User: The target is ribosomal RNA large subunit methyltransferase H from an unclassified Candidatus Pelagibacter.

Target sequence: MKIEILCEGKIKRDHNINLCNEYCDRVRKLKRSGVTELKINKLSPNILNNIKKKNQTLYVLSENGKFIGTKDLLYIIKNSLMKCNKIIYFVIGNANGLNFDYKNYVNLSLGKLTFTHSLTRLIFCEQIYRCVTQLINHPYHKE

Starting minibinder sequence: MEEWKIDVEVEKDGKIKKFTISFKSKPIDAIGKFYRNMLKLQKKFPGANISNTLYSDTYKEEAYIKN

Modelled complex:
Amino acid sequence: MKIEILCEGKIKRDHNINLCNEYCDRVRKLKRSGVTELKINKLSPNILNNIKKKNQTLYVLSENGKFIGTKDLLYIIKNSLMKCNKIIYFVIGNANGLNFDYKNYVNLSLGKLTFTHSLTRLIFCEQIYRCVTQLINHPYHKE
Amino acid sequence: MEEWKIDVEVEKDGKIKKFTISFKSKPIDAIGKFYRNMLKLQKKFPGANISNTLYSDTYKEEAYIKN
Repeated sequence: MKIEILCEGKIKRDHNINLCNEYCDRVRKLKRSGVTELKINKLSPNILNNIKKKNQTLYVLSENGKFIGTKDLLYIIKNSLMKCNKIIYFVIGNANGLNFDYKNYVNLSLGKLTFTHSLTRLIFCEQIYRCVTQLINHPYHKE
Repeated sequence: MEEWKIDVEVEKDGKIKKFTISFKSKPIDAIGKFYRNMLKLQKKFPGANISNTLYSDTYKEEAYIKN
């Protein structure tokens, strides 16, 4: 199963995106988990239209979403694997971003925390990697 | 391996506590520790405003919990 993170706005080439790419590389090395790839792309209307047309699973990360810890995210990933989903999507942005009707999707939150968009993306990449390491009992998740 | 610090400021009912957490890790592993520590602080100090700064010689990020 592939996981794709879709970001509203520009993805700056900064230290945080380099760390995100390291998490993506770590996930790719653990493909026996059932999660074969983690990707980060820019959100576009064309991508959203294709997800909707294909009736694919999409979650929205928003400040007002339901709080999820690592255990809750792990349940989402496990359930998607059991359903034989080829891909799941996570949108990172705010409700006032691009013309996007986020209310029709399941909204999730990393907590009532004020982060930069860049840092939010990085924390979420770490949380996905932590879930992937739990699927295969890799030592990382015990820290 | 790099030296990392998390400067923490907790404010509740006009009272302020400040402390610093120091650790060694690779840059990539510091993010997980930062996030997990922040969630622990929110649980330890319910209803508090919390400012967290993660830094090393070459990296700095800030996060806030506002109540």

All structures and outcomes here come from computational prediction, so real binding may differ.

With the starting binder as the reference, what does I31→L/R36→K do?

Advisor: In the binder's helix, I31 packs against the target's L122 and I123, while R36 lies against the target's similarly charged R130. The pair is predicted to be severely damaging, leaving no reliable pose. Both changes are conservative, so side-chain shape may matter here, but neither can be singled out.

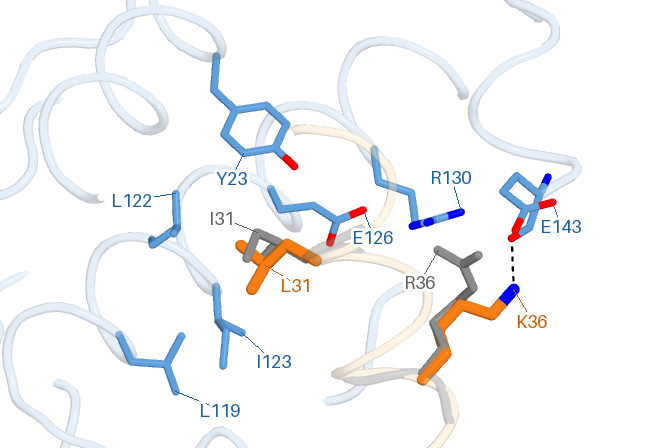
I31→L/R36→K, with old side chains gray, new ones orange and target residues blue, including L122, I123 and R130. Only one of the repeated predictions is pictured each time, with dashes for its possible hydrogen bonds; some don't hold up in repeat predictions, and the text doesn't count them.

User: What about D29→W/I31→E?

Advisor: Binder D29 forms a salt bridge with target R26, and I31 sits on target L122 and I123. Predicted binding is far weaker, and the binder finds no convincing placement. Losing the charge pair or putting an acid on a hydrophobic patch could each be responsible.

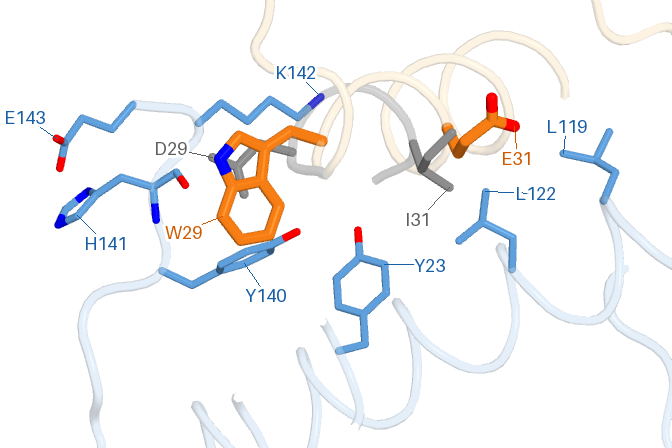
D29→W/I31→E with target Y23, L119, L122 and Y140.

User: And P27→L?

Advisor: This helix proline only grazes target L19. Predicted binding is reduced. The leucine reaches target H15 and L19, but binder Y59 stops packing on target N16, suggesting that the added bulk disturbs a neighbor.

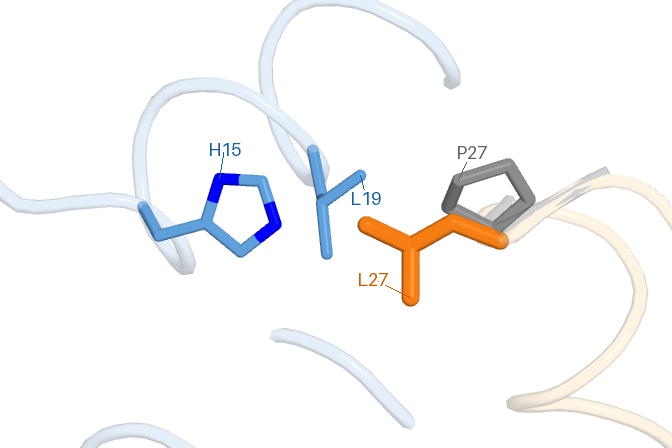
P27→L beside target H15 and L19.

User: How does I31→L/I65→H fare?

Advisor: I31 rests on target L122 and I123, and I65, in the binder's fourth strand, on target L113. The combination is predicted to be very harmful, with no dependable pose. A second failure involving L31 casts suspicion on it, though a polar histidine may also suit target L113 poorly.

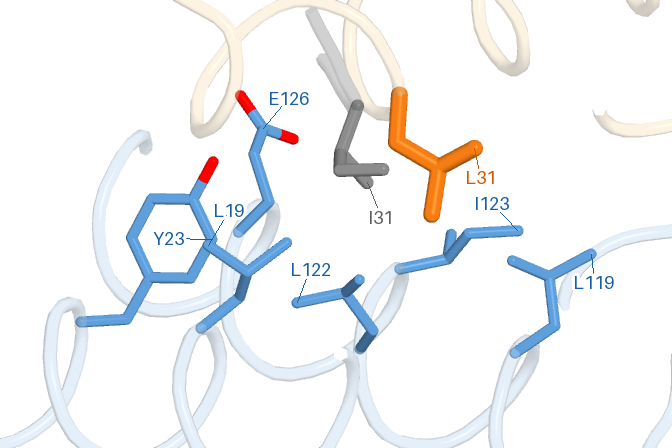
I31→L amid target Y23, L119, L122 and I123.

User: What happens with M38→A/Q42→E?

Advisor: Both are in the helix, where M38 packs on target L113 and F115, and Q42 brushes target K112. Predicted binding is improved, and this design becomes the reference. A38 keeps the contact with L113, and both E42 and binder I65 now pack on K112, although binder Y35 leaves L113. A smaller side chain may let this target loop settle closer, and an acid complements its lysine, but the contributions cannot be separated.

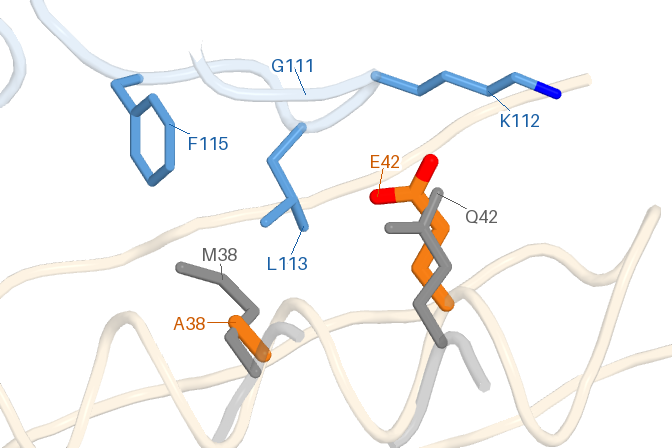
M38→A/Q42→E alongside target K112, L113 and F115.

User: From there, what about G32→Y/Y59→Q?

Advisor: The helix residue G32 hardly touches target E126. Y59, in a binder loop, packs on target H15 and N16 and hydrogen-bonds to N16. Predicted binding is much weaker, with no credible pose. A ring may not fit where glycine was, or glutamine may be a poor substitute for the aromatic surface of Y59.

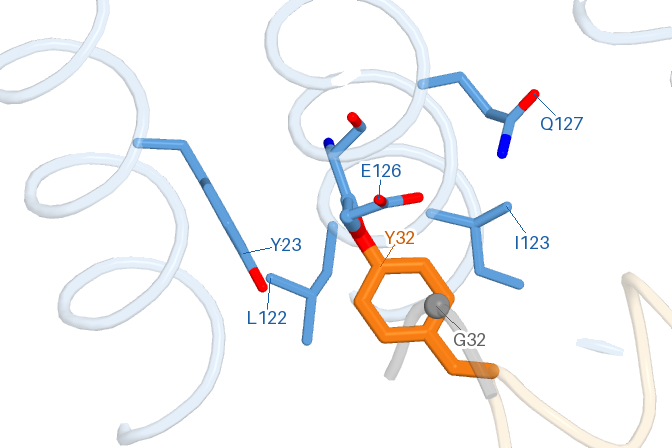
G32→Y near target I123, E126 and Q127.

User: How does P27→L behave in this reference?

Advisor: Here the proline has no consistent contact with the target. The change is predicted to be strongly damaging. Leucine again meets target H15 and L19, while binder I28 gains target L19 and binder Y35 regains target L113. Yet Y59 again loses its packing on target N16. That loss, or the removal of a rigid proline at the start of the helix, may outweigh the gains.

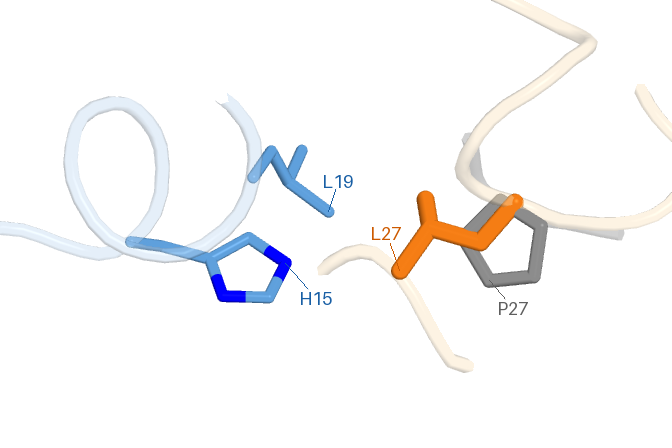
P27→L with target H15 and L19.

User: What does I65→F do?

Advisor: I65 lies against target K112 and L113. Predicted binding is sharply reduced. Phenylalanine keeps those partners and binder I28 picks up target L19, but binder Y64 no longer packs on target T114. The larger ring may upset the fit of the strand along this loop.

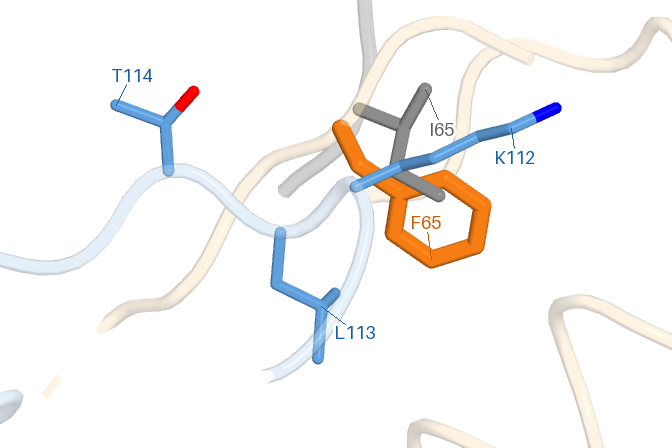
I65→F next to target K112, L113 and T114.

User: And Y35→H?

Advisor: From the helix, Y35 packs on target L110, F115, I123 and Q127 and hydrogen-bonds to the L110 backbone. Histidine is predicted to be very harmful. It retains only I123 and Q127, and binder L39 loses target F67. A smaller, more polar ring probably fills this largely hydrophobic pocket poorly.

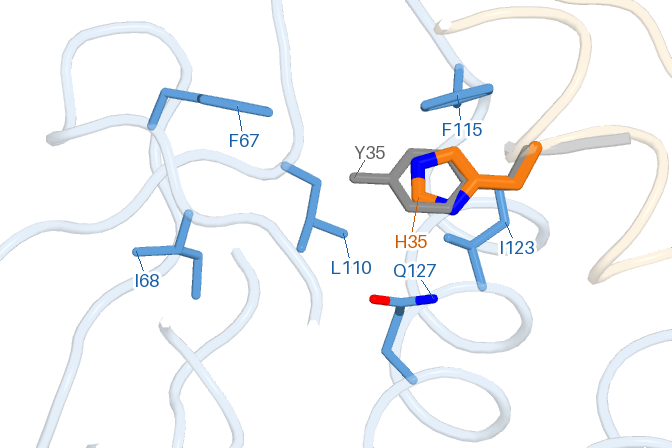
Y35→H among target L110, F115, I123 and Q127.

User: What about E42→D/Y59→K?

Advisor: E42 packs on target K112, and Y59 engages target H15 and N16. Predicted binding is weaker. Neither new residue holds a steady contact, and the binder shifts. Its R36 gains a salt bridge with target E126 but loses a hydrogen bond to the target's E143 backbone, and its I31 trades target I123 for L119. Aspartate may be too short, and lysine lacks the flat ring, so either could contribute.

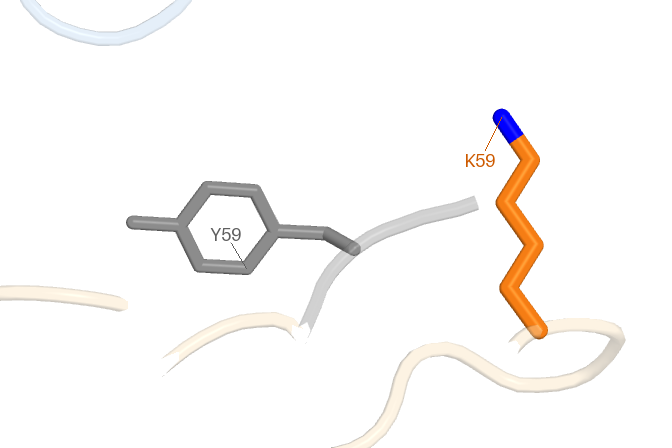
Y59→K, with the old binder overlaid on the new pose and no target residue near enough to show.

User: What is the effect of F45→Y?

Advisor: F45 is in a binder loop with no lasting target contact. Predicted binding is essentially unchanged, so the reference stays. Tyrosine also remains off the interface, which probably explains the small effect, though binder Y59 picks up target L19.

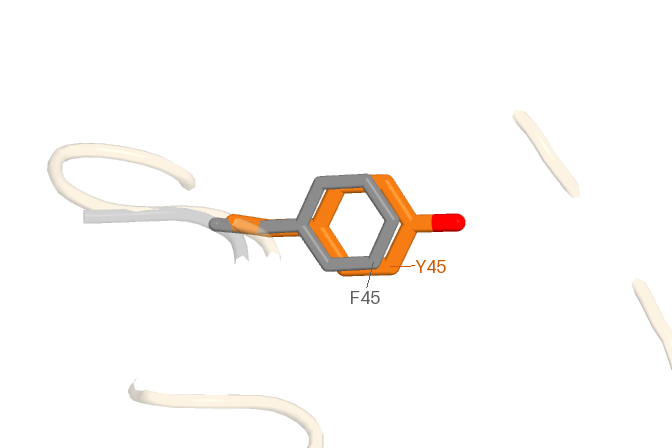
F45→Y, with no target residue close enough to draw.

User: And Y35→F?

Advisor: Y35 occupies the pocket of target L110, F115, I123 and Q127, with its hydroxyl available to bond to the L110 backbone. The change is predicted to be tolerated, without displacing the reference. Phenylalanine loses L110 but keeps the others and adds target L113, while binder L39 loses target F67. Taken with the histidine result, this suggests that a large hydrophobic ring matters more than the hydrogen bond.

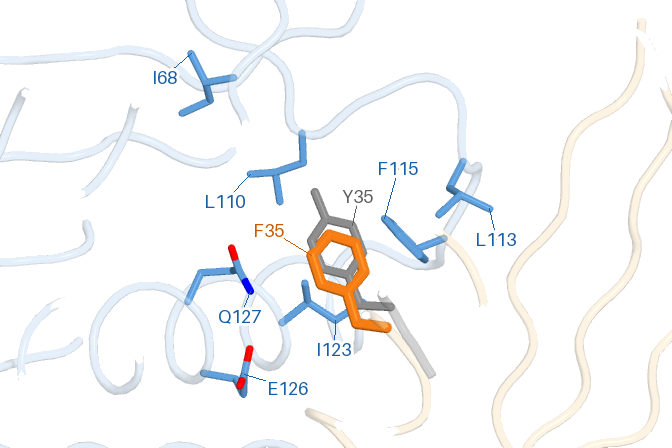
Y35→F with target L110, L113, F115, I123 and Q127.

User: What about Y35→F/E61→I?

Advisor: Y35 fills that same pocket, and E61, in the fourth strand, hydrogen-bonds to target N16 and packs on target L119. Predicted binding is greatly reduced. I61 keeps L119 but cannot make the hydrogen bond, F35 touches only target I123, and binder I31 moves off I123. Since F35 alone is tolerated, E61→I is the likely cause, at least in this combination.

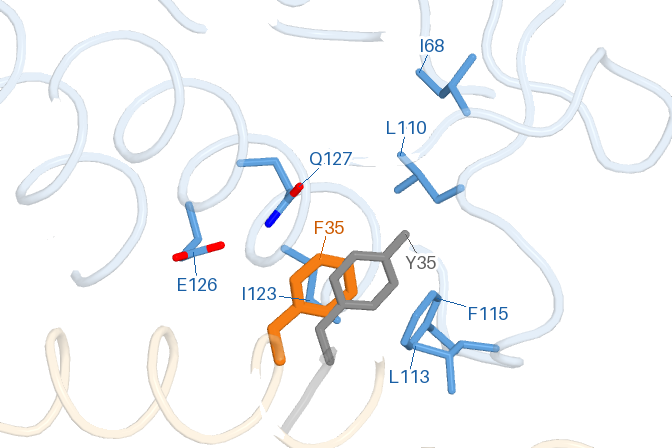
Y35→F with target residues including L113, F115 and I123.

User: How does Y59→E fare?

Advisor: The tyrosine rests on target H15 and N16, hydrogen-bonding to the latter. Glutamate is predicted to be highly damaging. It makes no stable contact, and the pose shifts, with binder A38 and E42 losing target L113 and K112, respectively. This isolated change suggests that the tyrosine helps position the whole binder, consistent with the glutamine and lysine designs.

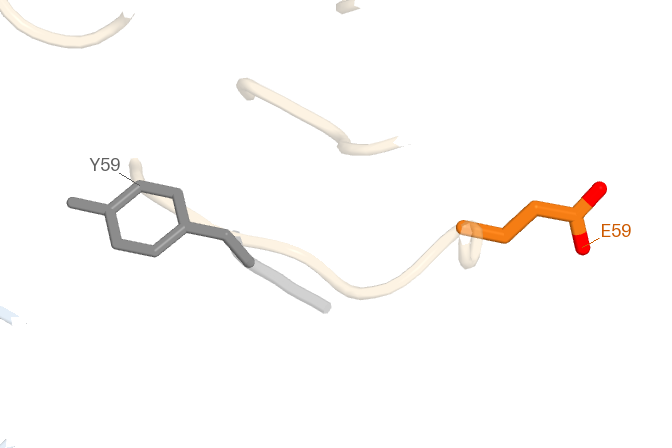
Y59→E, with the old binder superimposed on the new pose and no target residue within drawing range.

User: What does E42→M/T53→I do?

Advisor: E42 contacts target K112, while T53, in the third strand, has no regular target partner. The pair is predicted to be harmful. M42 packs on target L113 instead, and I53 stays off the interface. Binder A38, Y64 and I65 lose packing on target L113, T114 and K112, respectively. Removing the acid may loosen the fit to this loop, though an effect of I53 on the fold is possible.

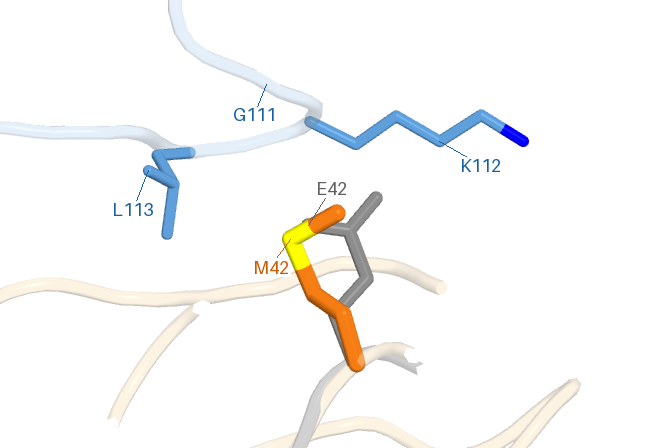
E42→M beside target G111, K112 and L113.

User: And G32→R?

Advisor: G32 makes only glancing contact with target E126. Predicted binding is far weaker. Arginine packs on target E126 and forms a salt bridge with target E143, but it approaches the positive target R130, and binder D29 loses its salt bridge with target R26. Crowding and repulsion probably outweigh the new pairing.

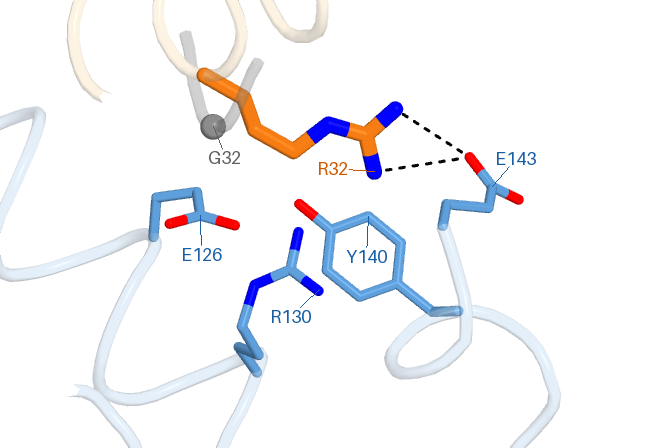
G32→R among target E126, R130, Y140 and E143.

User: What happens with R36→L?

Advisor: R36 hydrogen-bonds to the target's E143 backbone while sitting near the like charge of target R130. The change is predicted to be harmless but no real gain, so the reference is kept. Leucine only skims target T70, Q127 and R130. Relief from repulsion may offset the lost hydrogen bond.

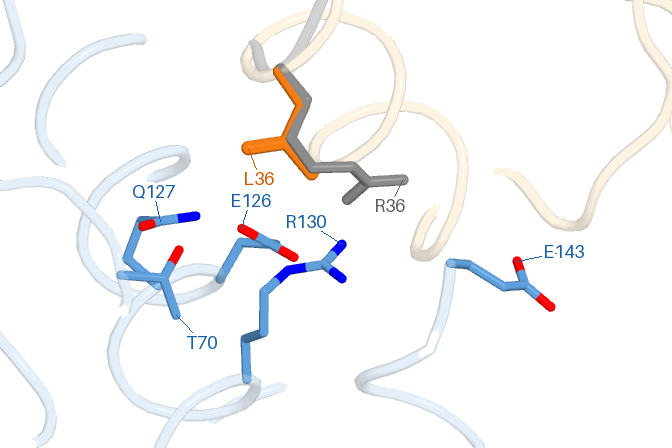
R36→L near target T70, Q127, R130 and E143.

User: What about G32→D/E42→Q?

Advisor: G32 just reaches target E126, and E42 packs on target K112. Predicted binding is much reduced. D32 pairs with target R130 but presses against the negative target E126, and Q42 only brushes target K112 and L113. The salt bridge from binder D29 to target R26 disappears again. Either change may contribute, but the tyrosine, arginine and aspartate designs all fit the idea that position 32 has little room.

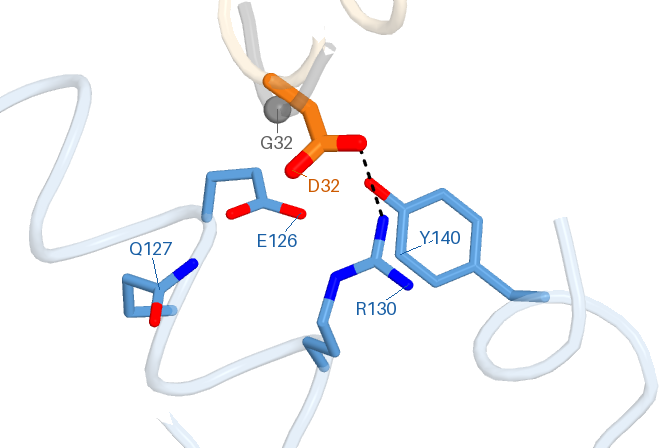
G32→D with target E126, Q127, R130 and Y140.

User: And W4→L?

Advisor: W4, in the binder's first strand, has no persistent target contact. The change is predicted to be highly advantageous, and the design becomes the reference. L4 also stays off the interface. Binder I28 and Y59 gain packing on target L19 and binder I31 on target E126, while I28 leaves target R26. These contacts do not clearly explain so large a gain, which may arise indirectly through the binder's fold.

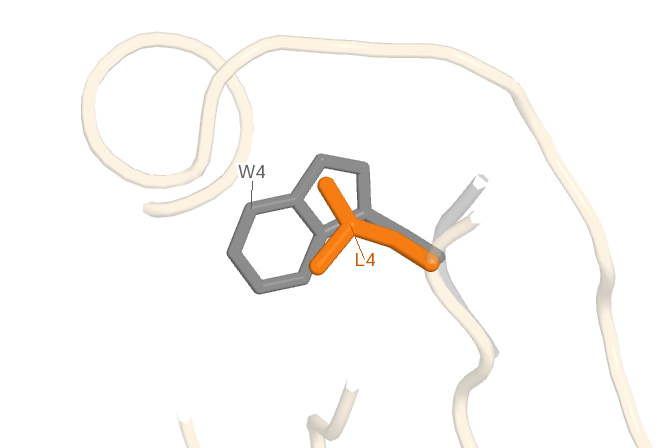
W4→L, with no target residue near enough to appear.

User: Which design is best overall, and what does this target want from a binder?

Advisor: The best carries W4→L/M38→A/Q42→E, with a confidently modelled interface and much stronger predicted binding than the start.

Final sequence: MEELKIDVEVEKDGKIKKFTISFKSKPIDAIGKFYRNALKLEKKFPGANISNTLYSDTYKEEAYIKN

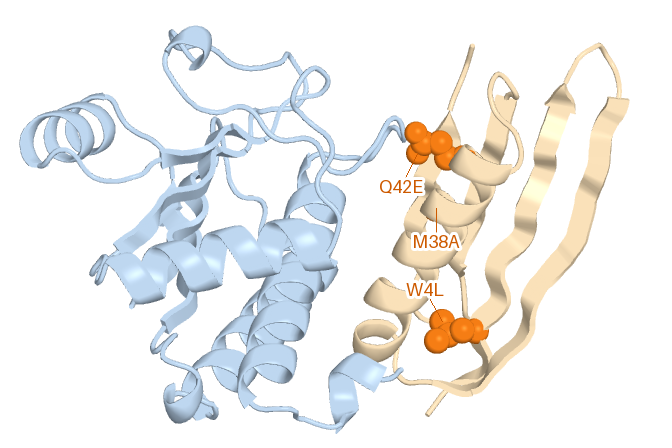
The whole final complex, with the target pale blue, the binder pale orange and side chains that differ from the start as orange spheres.

The predictions favor a binder helix that presents hydrophobic side chains to the target's helices: I28 against target L19, E22 and Y23, I31 against target L122 and I123, and tyrosine or phenylalanine at 35 against target F115, I123 and Q127. Binder D29 adds a salt bridge with target R26, although neither it nor I31 is changed on its own.

Along the target loop from K112 to F115, they favor small A38 together with acidic E42, and isoleucine at 65, next to the backbone pairing of binder Y64 with target T114. Around target N16, they favor aromatic Y59 and hydrogen-bonding E61. Positions 36 and 45 allow some variation, and leucine is preferred to tryptophan at 4, away from the interface.

They disfavor replacing G32, leucine at 27, histidine at 35, phenylalanine at 65 and flexible polar or charged residues at 59. Added contacts tend not to help predicted binding when they come at the cost of these existing interactions.